User: What is the target, and where does the binder sit?

Expert: It is a chorismate pyruvate-lyase family protein from Streptomycetaceae, possibly just one domain. The site spans its N-terminal helices, the loop between them and nearby strands.

User: The target sequence is: MSEAASLATDSVTRMLLASDGSTTRLLQAITGQPLTVLVDMQNEVRVATLPEEVRAVLGLRDGDAVVERRSRLLTPDRSVVSVNHVVLDPVALAGNGAPSRTVPIGVQLREHQVPQFREALDSGNGVWPLEGASTPCAFKAYVIHDARGGRTYVHESFNPRIVRPCRHHGVGSQPR

The starting binder, a 64-residue minibinder, is: SDLIERLIELQEMIDEKFEEIEEAASNGDDDDGGKDELLELIEELIELYEEYNKVVREYVRQQQ

The predicted pose of the binder on its target:
Amino acid sequence: MSEAASLATDSVTRMLLASDGSTTRLLQAITGQPLTVLVDMQNEVRVATLPEEVRAVLGLRDGDAVVERRSRLLTPDRSVVSVNHVVLDPVALAGNGAPSRTVPIGVQLREHQVPQFREALDSGNGVWPLEGASTPCAFKAYVIHDARGGRTYVHESFNPRIVRPCRHHGVGSQPR
Amino acid sequence: SDLIERLIELQEMIDEKFEEIEEAASNGDDDDGGKDELLELIEELIELYEEYNKVVREYVRQQQ
């Protein structure tokens, strides 16, 4: 592995965490591999059943209904690249449908001239959910705001065997 | 609003940079010149996203 490839790997994590939700297309561009989506569940649920951090950002009442989706992004050899959690409020669902995991959010905004904006909530290292141990992984969470006031919560965790976790801790950490 | 117009402008710049990265990443030769170019494009894209996020945060603040 060349030093150039190693530096690009660290920069790829930084780019993925900074991005506005275009991670599928970015990963396809950097790796040269087509990626596919596997939807694990998509159901209407009550706000009360959601984690507190999701309830707080949606600003809905416990009895309100939302659409919750959990999915995985797969390589051609069926390795899981990411585990994804999306929650759409009713306004977002009516206006936009589920966010596409294969179309960059920026392309959607330019193509439709509709102001959809990503508000960053958190990013860094979390726990990779598909292994039993506390394996760290890079993650990001954000809220998409649409022109009608609809909100979509998104949480993306990246497989640490494919996307290097952040170097926020230890020697050389540069939070700035 | 002025912030919405700025967000649209930033998104256009981000899309252009993304295309530059896609082209640079698809080149077959991974020499030092190619590495430097790709890394610089990635850093430029990160800076554009950071500006975009800052403008979005201001927009959300004004809606409160």
């Amino acid at each position: 592995m060349s030093e150039a490839a190693s530096l690009a790997t660290d920069s790829v994590t930084r780019m993925l965490l900074a991005s506005d939700g275009s991670t599928t297309r970015l990963l396809q561009a950097i790796t040269g591999q087509p990626l596919t989506v596997l939807v694990d569940m998509q159901n209407e649920v009550r706000v009360a059943t959601l984690p507190e951090e999701v309830r707080a950002v949606l600003g809905l009442r416990d009895g309100d209904a939302v659409v919750e989706r959990r999915s995985r992004l797969l390589t051609p050899d069926r390795s899981v690249v990411s585990v994804n959690h999306v929650v759409l409020d009713p306004v977002a669902l009516a206006g936009n449908g589920a966010p596409s995991r294969t179309v960059p959010i920026g392309v959607q905004l330019r193509e439709h001239q509709v102001p959809q904006f990503r508000e960053a909530l958190d990013s860094g290292n979390g726990v990779w959910p598909l292994e039993g141990a506390s394996t760290p992984c890079a993650f990001k969470a954000y809220v998409i705001h649409d022109a009608r006031g609809g909100r979509t919560y998104v949480h993306e965790s990246f497989n640490p065997r494919i996307v290097r976790p952040c170097r926020h801790h230890g020697v050389g950490s540069q939070p700035r | 609003s002025d912030l919405i117009e700025r967000l649209i402008e930033l998104q256009e710049m981000i899309d252009e940079k993304f295309e530059e990265i896609e082209e640079a990443a698809s080149n077959g030769d991974d020499d030092d010149g190619g590495k430097d170019e790709l890394l610089e494009l990635i850093e430029e894209l990160i800076e554009l996203y950071e500006e975009y996020n800052k403008v979005v945060r201001e927009y959300v603040r004004q809606q409160q």

How are its mutations judged?

Expert: Each variant is compared with the baseline, the best design so far. All structures and effects on binding are computed predictions, not measurements.

User: In the binder's first helix, A25 grazes target A29 and I30. Is predicted binding worse or better with A25F?

Expert: Better, most likely. The phenylalanine rests against target M15, A29 and I30, and binder I21 now reaches target M15. The ring probably covers a hydrophobic patch that alanine is too small to fill. A25F enters the baseline.

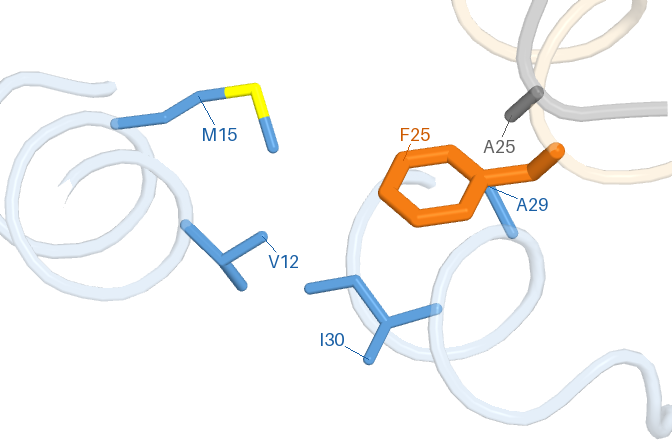
A25F beside target V12, M15, A29 and I30, with the old side chain gray, the new one orange and target residues blue. These views use one predicted model apiece and draw its polar contacts as dashes; the description keeps to bonds found in a majority of the models.

User: D15, in the same helix, only brushes target R25. How does D15F affect the computed favourability of binding?

Expert: It is essentially unaffected. Binder Q11 gains contacts with target Q116 and F117, but the new ring merely skims target R25, apparently finding little to bury against. The baseline stays.

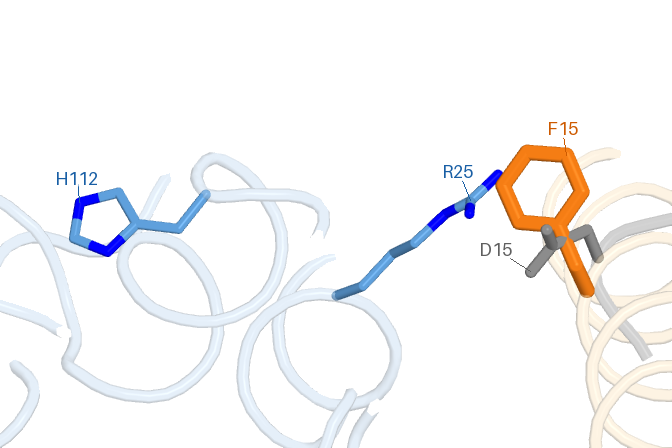
D15F with target R25 and H112.

User: In the second helix, E43 forms a salt bridge with target R14. Is E43W predicted to bind more strongly?

Expert: No, it appears to bind more weakly. The binder adopts a different pose, with the tryptophan against target M15. Losing the charge pair may remove an anchor, though the added bulk could also matter. E43 stays.

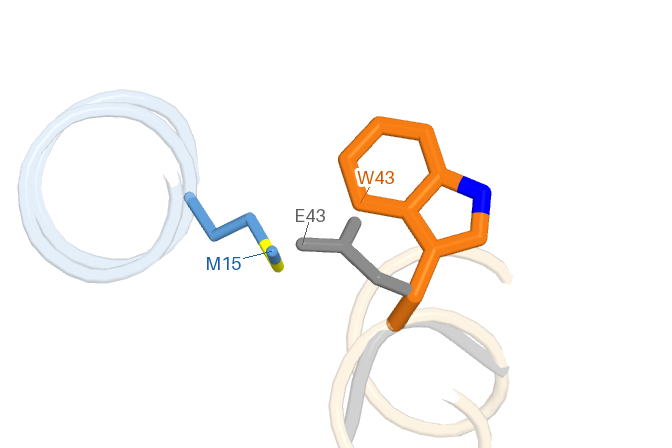
E43W with target M15, the old binder laid onto the new pose.

User: Also in that helix, I42 lies against target S11 and M15, while Y52 grazes target Q116, F117 and R118. Does I42K+Y52W make predicted binding worse or better?

Expert: Much worse, most likely, and the binder can no longer be placed reliably. Burying a lysine charge against methionine could be costly, but the pair does not separate the two effects. Neither is kept.

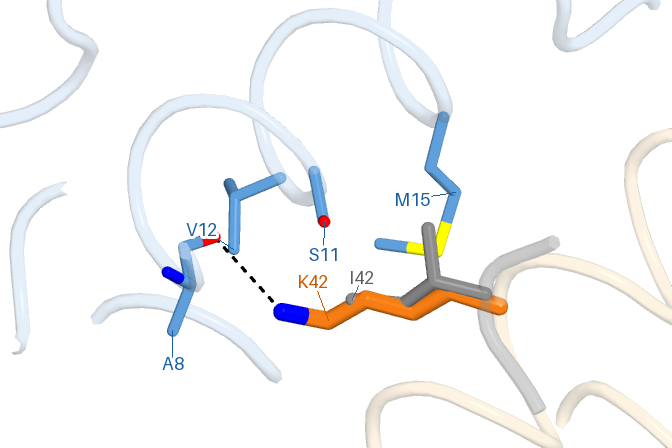
I42K with target A8, S11, V12 and M15.

User: Q11, in the first helix, has slight contact with target D20. What does Q11S do to the computed favourability of binding?

Expert: It stays about level. The serine just brushes target G106, so one marginal contact seems to replace another. The baseline is unchanged.

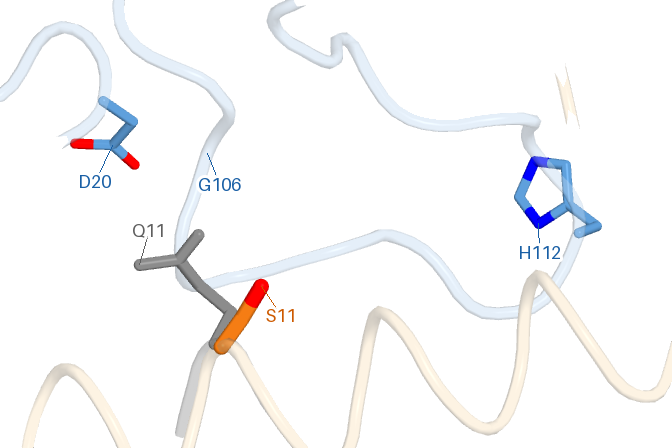
Q11S with target D20, G106 and H112.

User: E19, in the first helix, skims target R25, and I42 sits against target S11 and M15. Is E19D+I42K predicted to bind more strongly?

Expert: No, it appears to bind far more weakly, with no dependable pose, and is dropped. Both variants containing I42K behave this way, which casts suspicion on the lysine without isolating it.

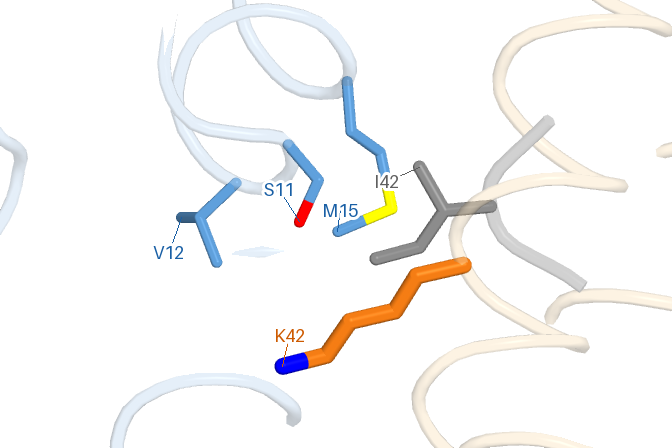
I42K with target S11, V12 and M15.

User: F18, in the first helix, rests on target S22, R25 and L26. Is modelled binding worse or better with F18E?

Expert: Much better, most likely. The glutamate lies along target R25 and forms a salt bridge with it. Binder Y49 gains contact with target L26, while binder I21 loses target M15. Pairing with the arginine seems to outweigh both the lost ring and the like charge of nearby target D20. F18E joins the baseline.

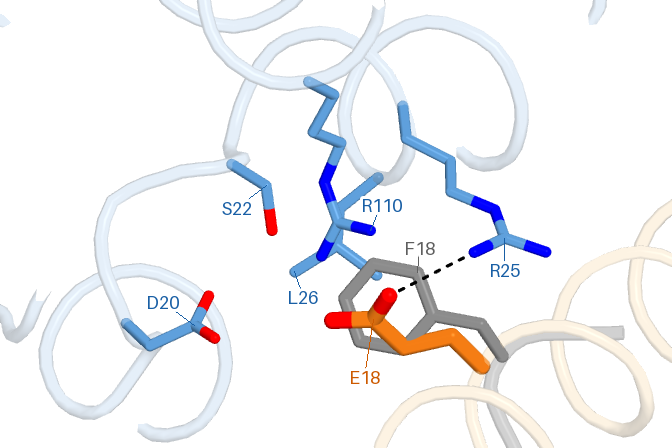
F18E with target D20, S22, R25, L26 and R110.

User: In the second helix, D36 has no lasting target contact, and N53 hydrogen-bonds to the backbone of target A18. How does D36Y+N53W affect the predicted favourability of binding?

Expert: It goes down. The tyrosine meets target A4, and the tryptophan keeps the backbone bond while touching target D20 and R118. However, binder V56 and V60 lose target E119, and binder Y49 loses target L26. The added bulk may unseat the helix's far end. Neither is kept.

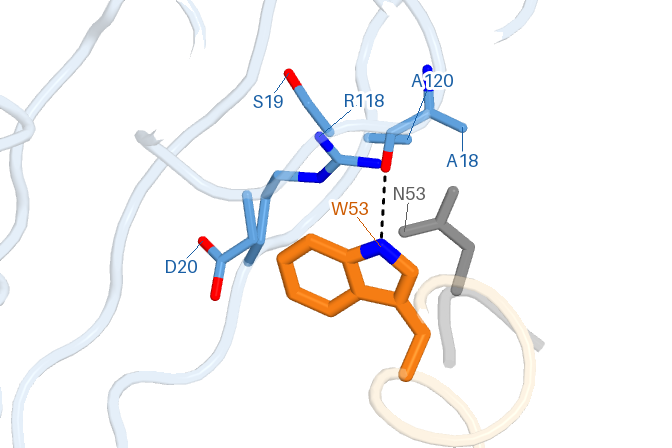
N53W with target A18, S19, D20, R118 and A120.

User: Is N53W alone, replacing that same partner of the target A18 backbone, predicted to bind more strongly?

Expert: No, it appears to bind more weakly. The tryptophan only grazes target A18, and binder V56 and V60 again lose target E119. That shared loss suggests tryptophan is too large here, whether or not the hydrogen bond survives. N53 stays.

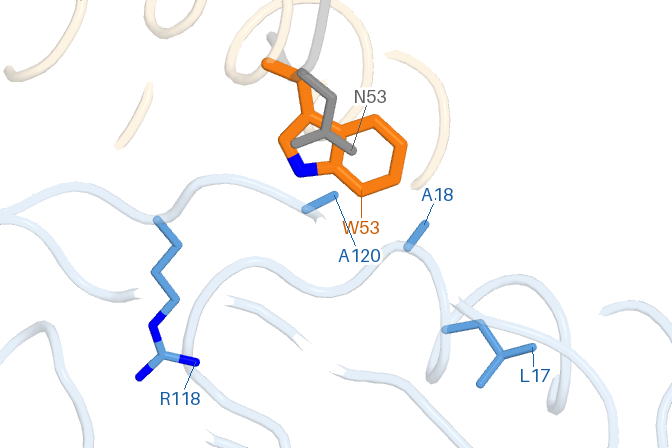
N53W with target L17, A18, R118 and A120.

User: L39, in the second helix, lightly touches target T9 and S11. Does L39T make predicted binding worse or better?

Expert: Most likely neither. The threonine settles against target L7, suggesting that this edge position can manage with a smaller, more polar side chain. The baseline holds.

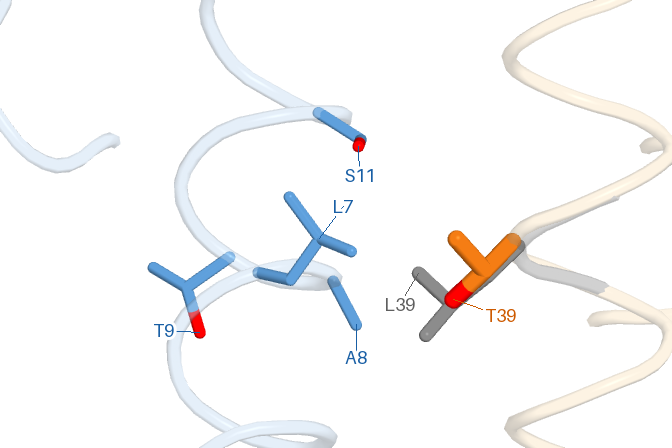
L39T with target L7, A8, T9 and S11.

User: E22, in the first helix, lies along target R25 and forms a salt bridge with it. How does E22Q affect the computed favourability of binding?

Expert: It hardly changes. The glutamine hydrogen-bonds to target R25 and touches target A29. A neutral partner may suffice because binder E18 already supplies a negative charge. E22 stays.

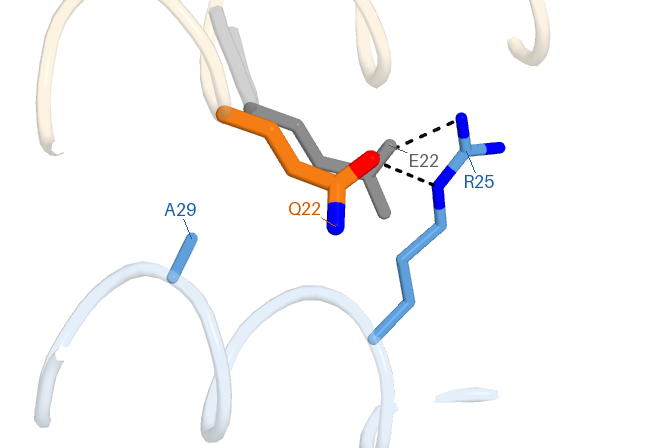
E22Q with target R25 and A29.

User: In the second helix, I46 rests on target R14 and M15, and Y52 on target D20. Is I46L+Y52N predicted to bind more strongly?

Expert: No, it appears comparable. Leucine keeps the same partners, as suits a similar hydrophobic side chain, while asparagine only brushes target D20. Gains elsewhere, including a salt bridge from binder D15 to target R25, may offset lost hydrogen bonds from binder E43 and N53. Neither mutation is kept.

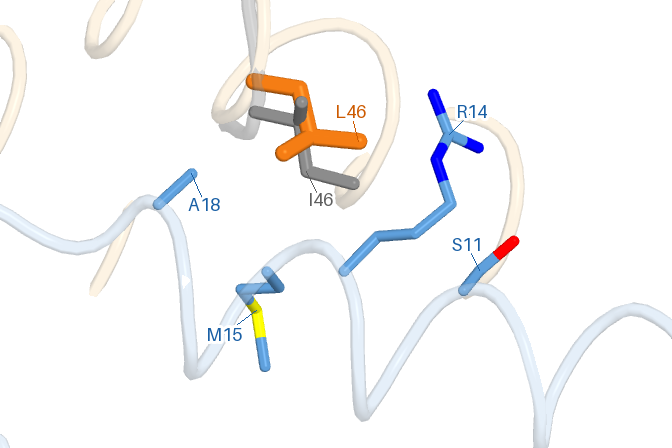
I46L with target S11, R14, M15 and A18.

User: L38, in the second helix, contacts target L7. Is predicted binding worse or better with L38Y?

Expert: Much worse, most likely. No trustworthy pose emerges, so contacts cannot explain the drop. The broad, rigid ring may not fit, but that is conjecture. L38 stays.

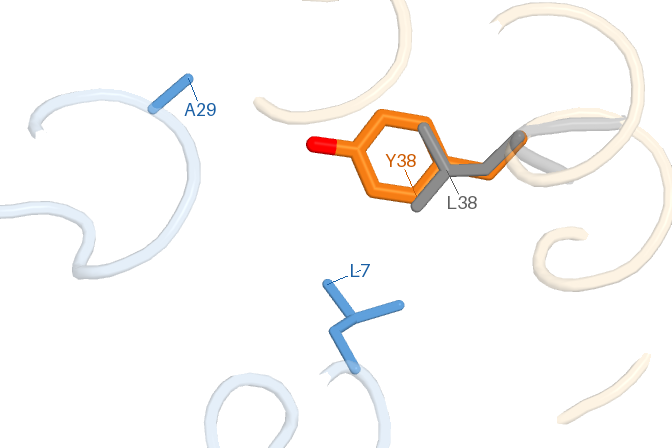
L38Y with target L7 and A29, the variant laid onto the earlier design's pose.

User: The binder's own L7, in its first helix, lies against target F117. What does L7K do to the computed favourability of binding?

Expert: It is about the same. Lysine keeps the contact with target F117, presumably through its hydrocarbon stem, and hydrogen-bonds to the backbone of target Q116. The baseline is unchanged.

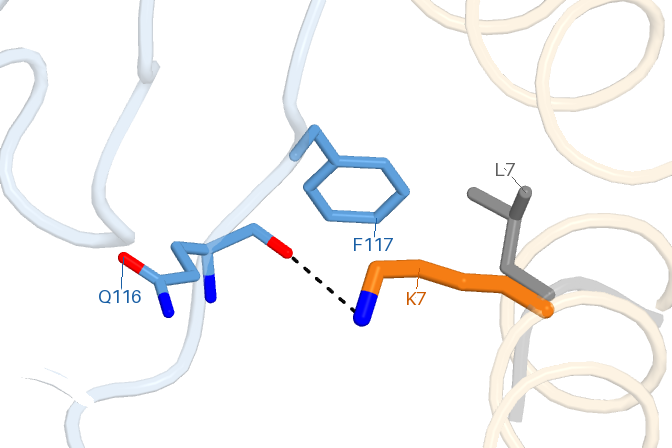
L7K with target Q116 and F117.

User: Binder E22 pairs with target R25, and binder I42 rests on target S11 and M15. Is E22F+I42F predicted to bind more strongly?

Expert: No, it appears to bind more weakly. Binder F22 lies on target R25 and L26, and binder F42 on target S11, V12 and M15. Binder E18 loses its salt bridge to target R25, although binder E19 picks one up. The rings may disturb the fit around that arginine, but neither can be blamed alone. Both are dropped.

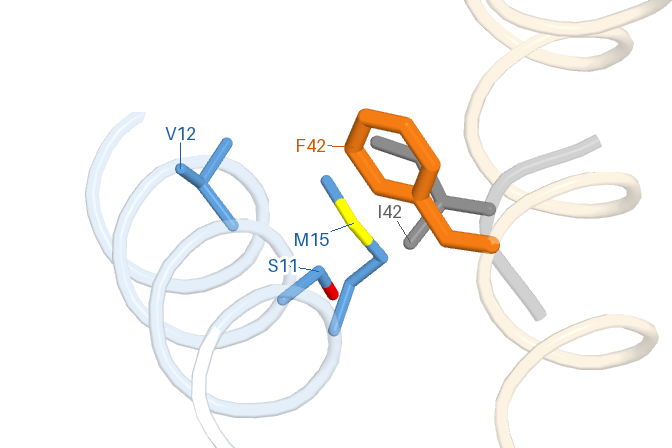
I42F with target S11, V12 and M15.

User: Returning to binder L38, which touches target L7, does L38K make modelled binding worse or better?

Expert: Most likely neither. The lysine makes no persistent target contact, and binder E43 loses its hydrogen bond to target S11. The leucine contact thus seems dispensable, so tyrosine's problem is more plausibly its shape. The baseline holds.

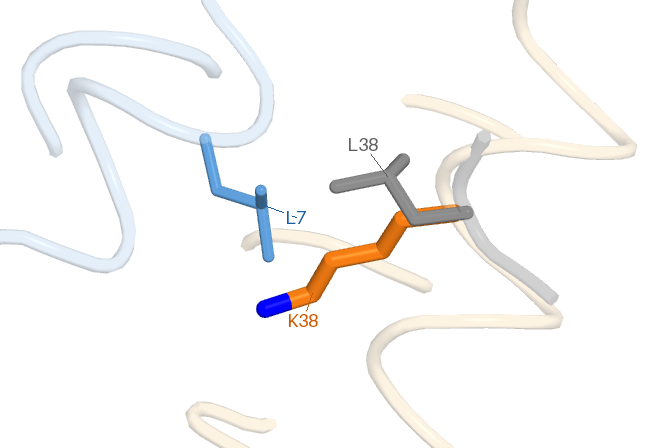
L38K with target L7.

User: In the second helix, K35 grazes target S6, and Y52 rests on target D20. How does K35L+Y52S affect the predicted favourability of binding?

Expert: It goes up. Leucine sits against target A4, and serine hydrogen-bonds to target D20. Binder Q11, L39 and V60 gain contacts with target Q116, A8 and H145 respectively. A nonpolar partner suits alanine and a small hydroxyl suits aspartate, so either mutation or both could be responsible. Both join the baseline.

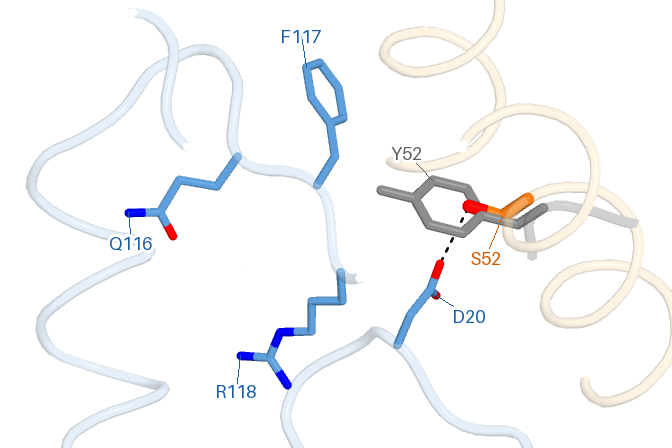
Y52S with target D20, Q116, F117 and R118.

User: Binder E19 brushes target R25, while binder E22 forms a salt bridge with it. Is E19D+E22I predicted to bind more strongly?

Expert: No, it appears comparable. The aspartate takes over the salt bridge, and the isoleucine lies against target R25 and A29, so the charge pairing seems simply to relocate. E19D being tolerated here also points further toward I42K as the trouble in their earlier pairing. The baseline stays.

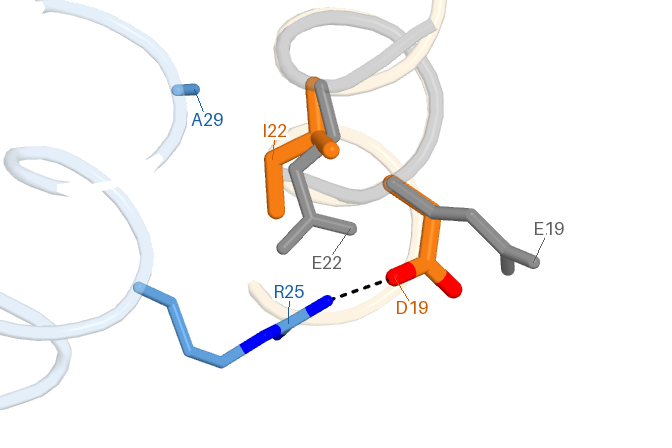
E22I and E19D with target R25 and A29.

User: In the current baseline, binder D15 forms a salt bridge with target R110. Is predicted binding worse or better with D15G?

Expert: Most likely neither. Glycine has no stable target contact, and binder E18 and E22 no longer lie snugly along target R25. The contacts do not explain why these losses cost so little. D15 stays.

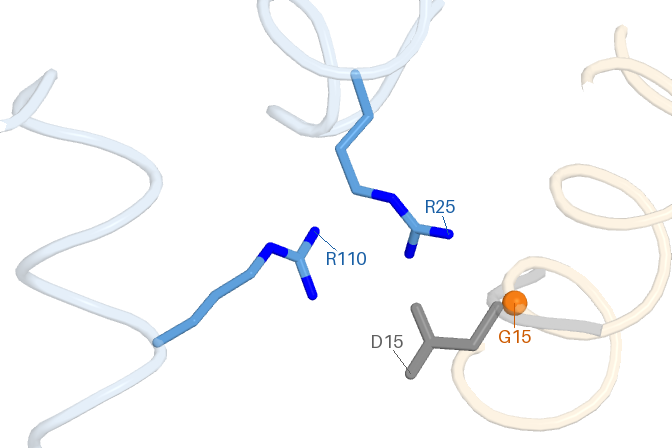
D15G with target R25 and R110.

User: Which design comes out best overall?

Expert: The one carrying F18E+A25F+K35L+Y52S. It is predicted to bind far better than the start, with a confidently modelled interface.

Its sequence is: SDLIERLIELQEMIDEKEEEIEEAFSNGDDDDGGLDELLELIEELIELYEESNKVVREYVRQQQ

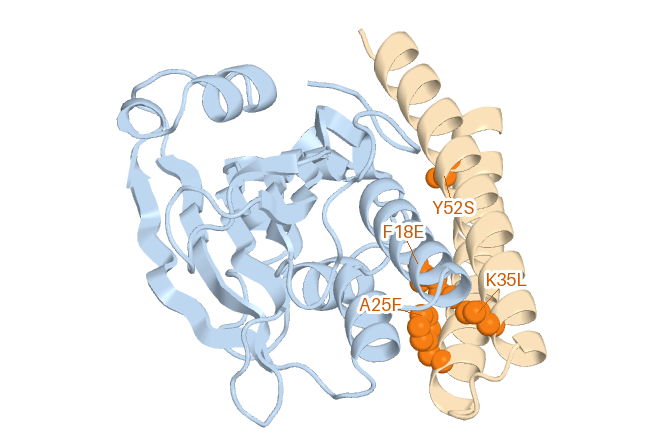
The whole final complex, with the target pale blue, the binder pale orange and side chains that differ from the start as orange spheres.

User: What does this target want from a binder?

Expert: The predictions favor a hydrophobic center bordered by matched polar groups. Binder I21, I42, L45 and I46 gather around target M15, and a phenylalanine at binder position 25 covers target A29 and I30. Binder Y49 lies on target A18, S19 and D20, with binder V56 and V60 extending the contact toward target E119.

The target's arginines favor acidic partners, especially glutamate at binder position 18, which pairs with target R25 and R110 in the final model, and at position 43, facing target R14. Leucine at binder position 35 and serine at 52 are favored as a pair, facing target A4 and D20. Binder positions 7, 11, 15 and 39 tolerate the substitutions tried, and position 22 accepts glutamine.

The predictions argue against tyrosine at binder position 38 and tryptophan at 43 or 53. Lysine at 42 and phenylalanines at 22 and 42 are also suspect, though they appear only in double mutants.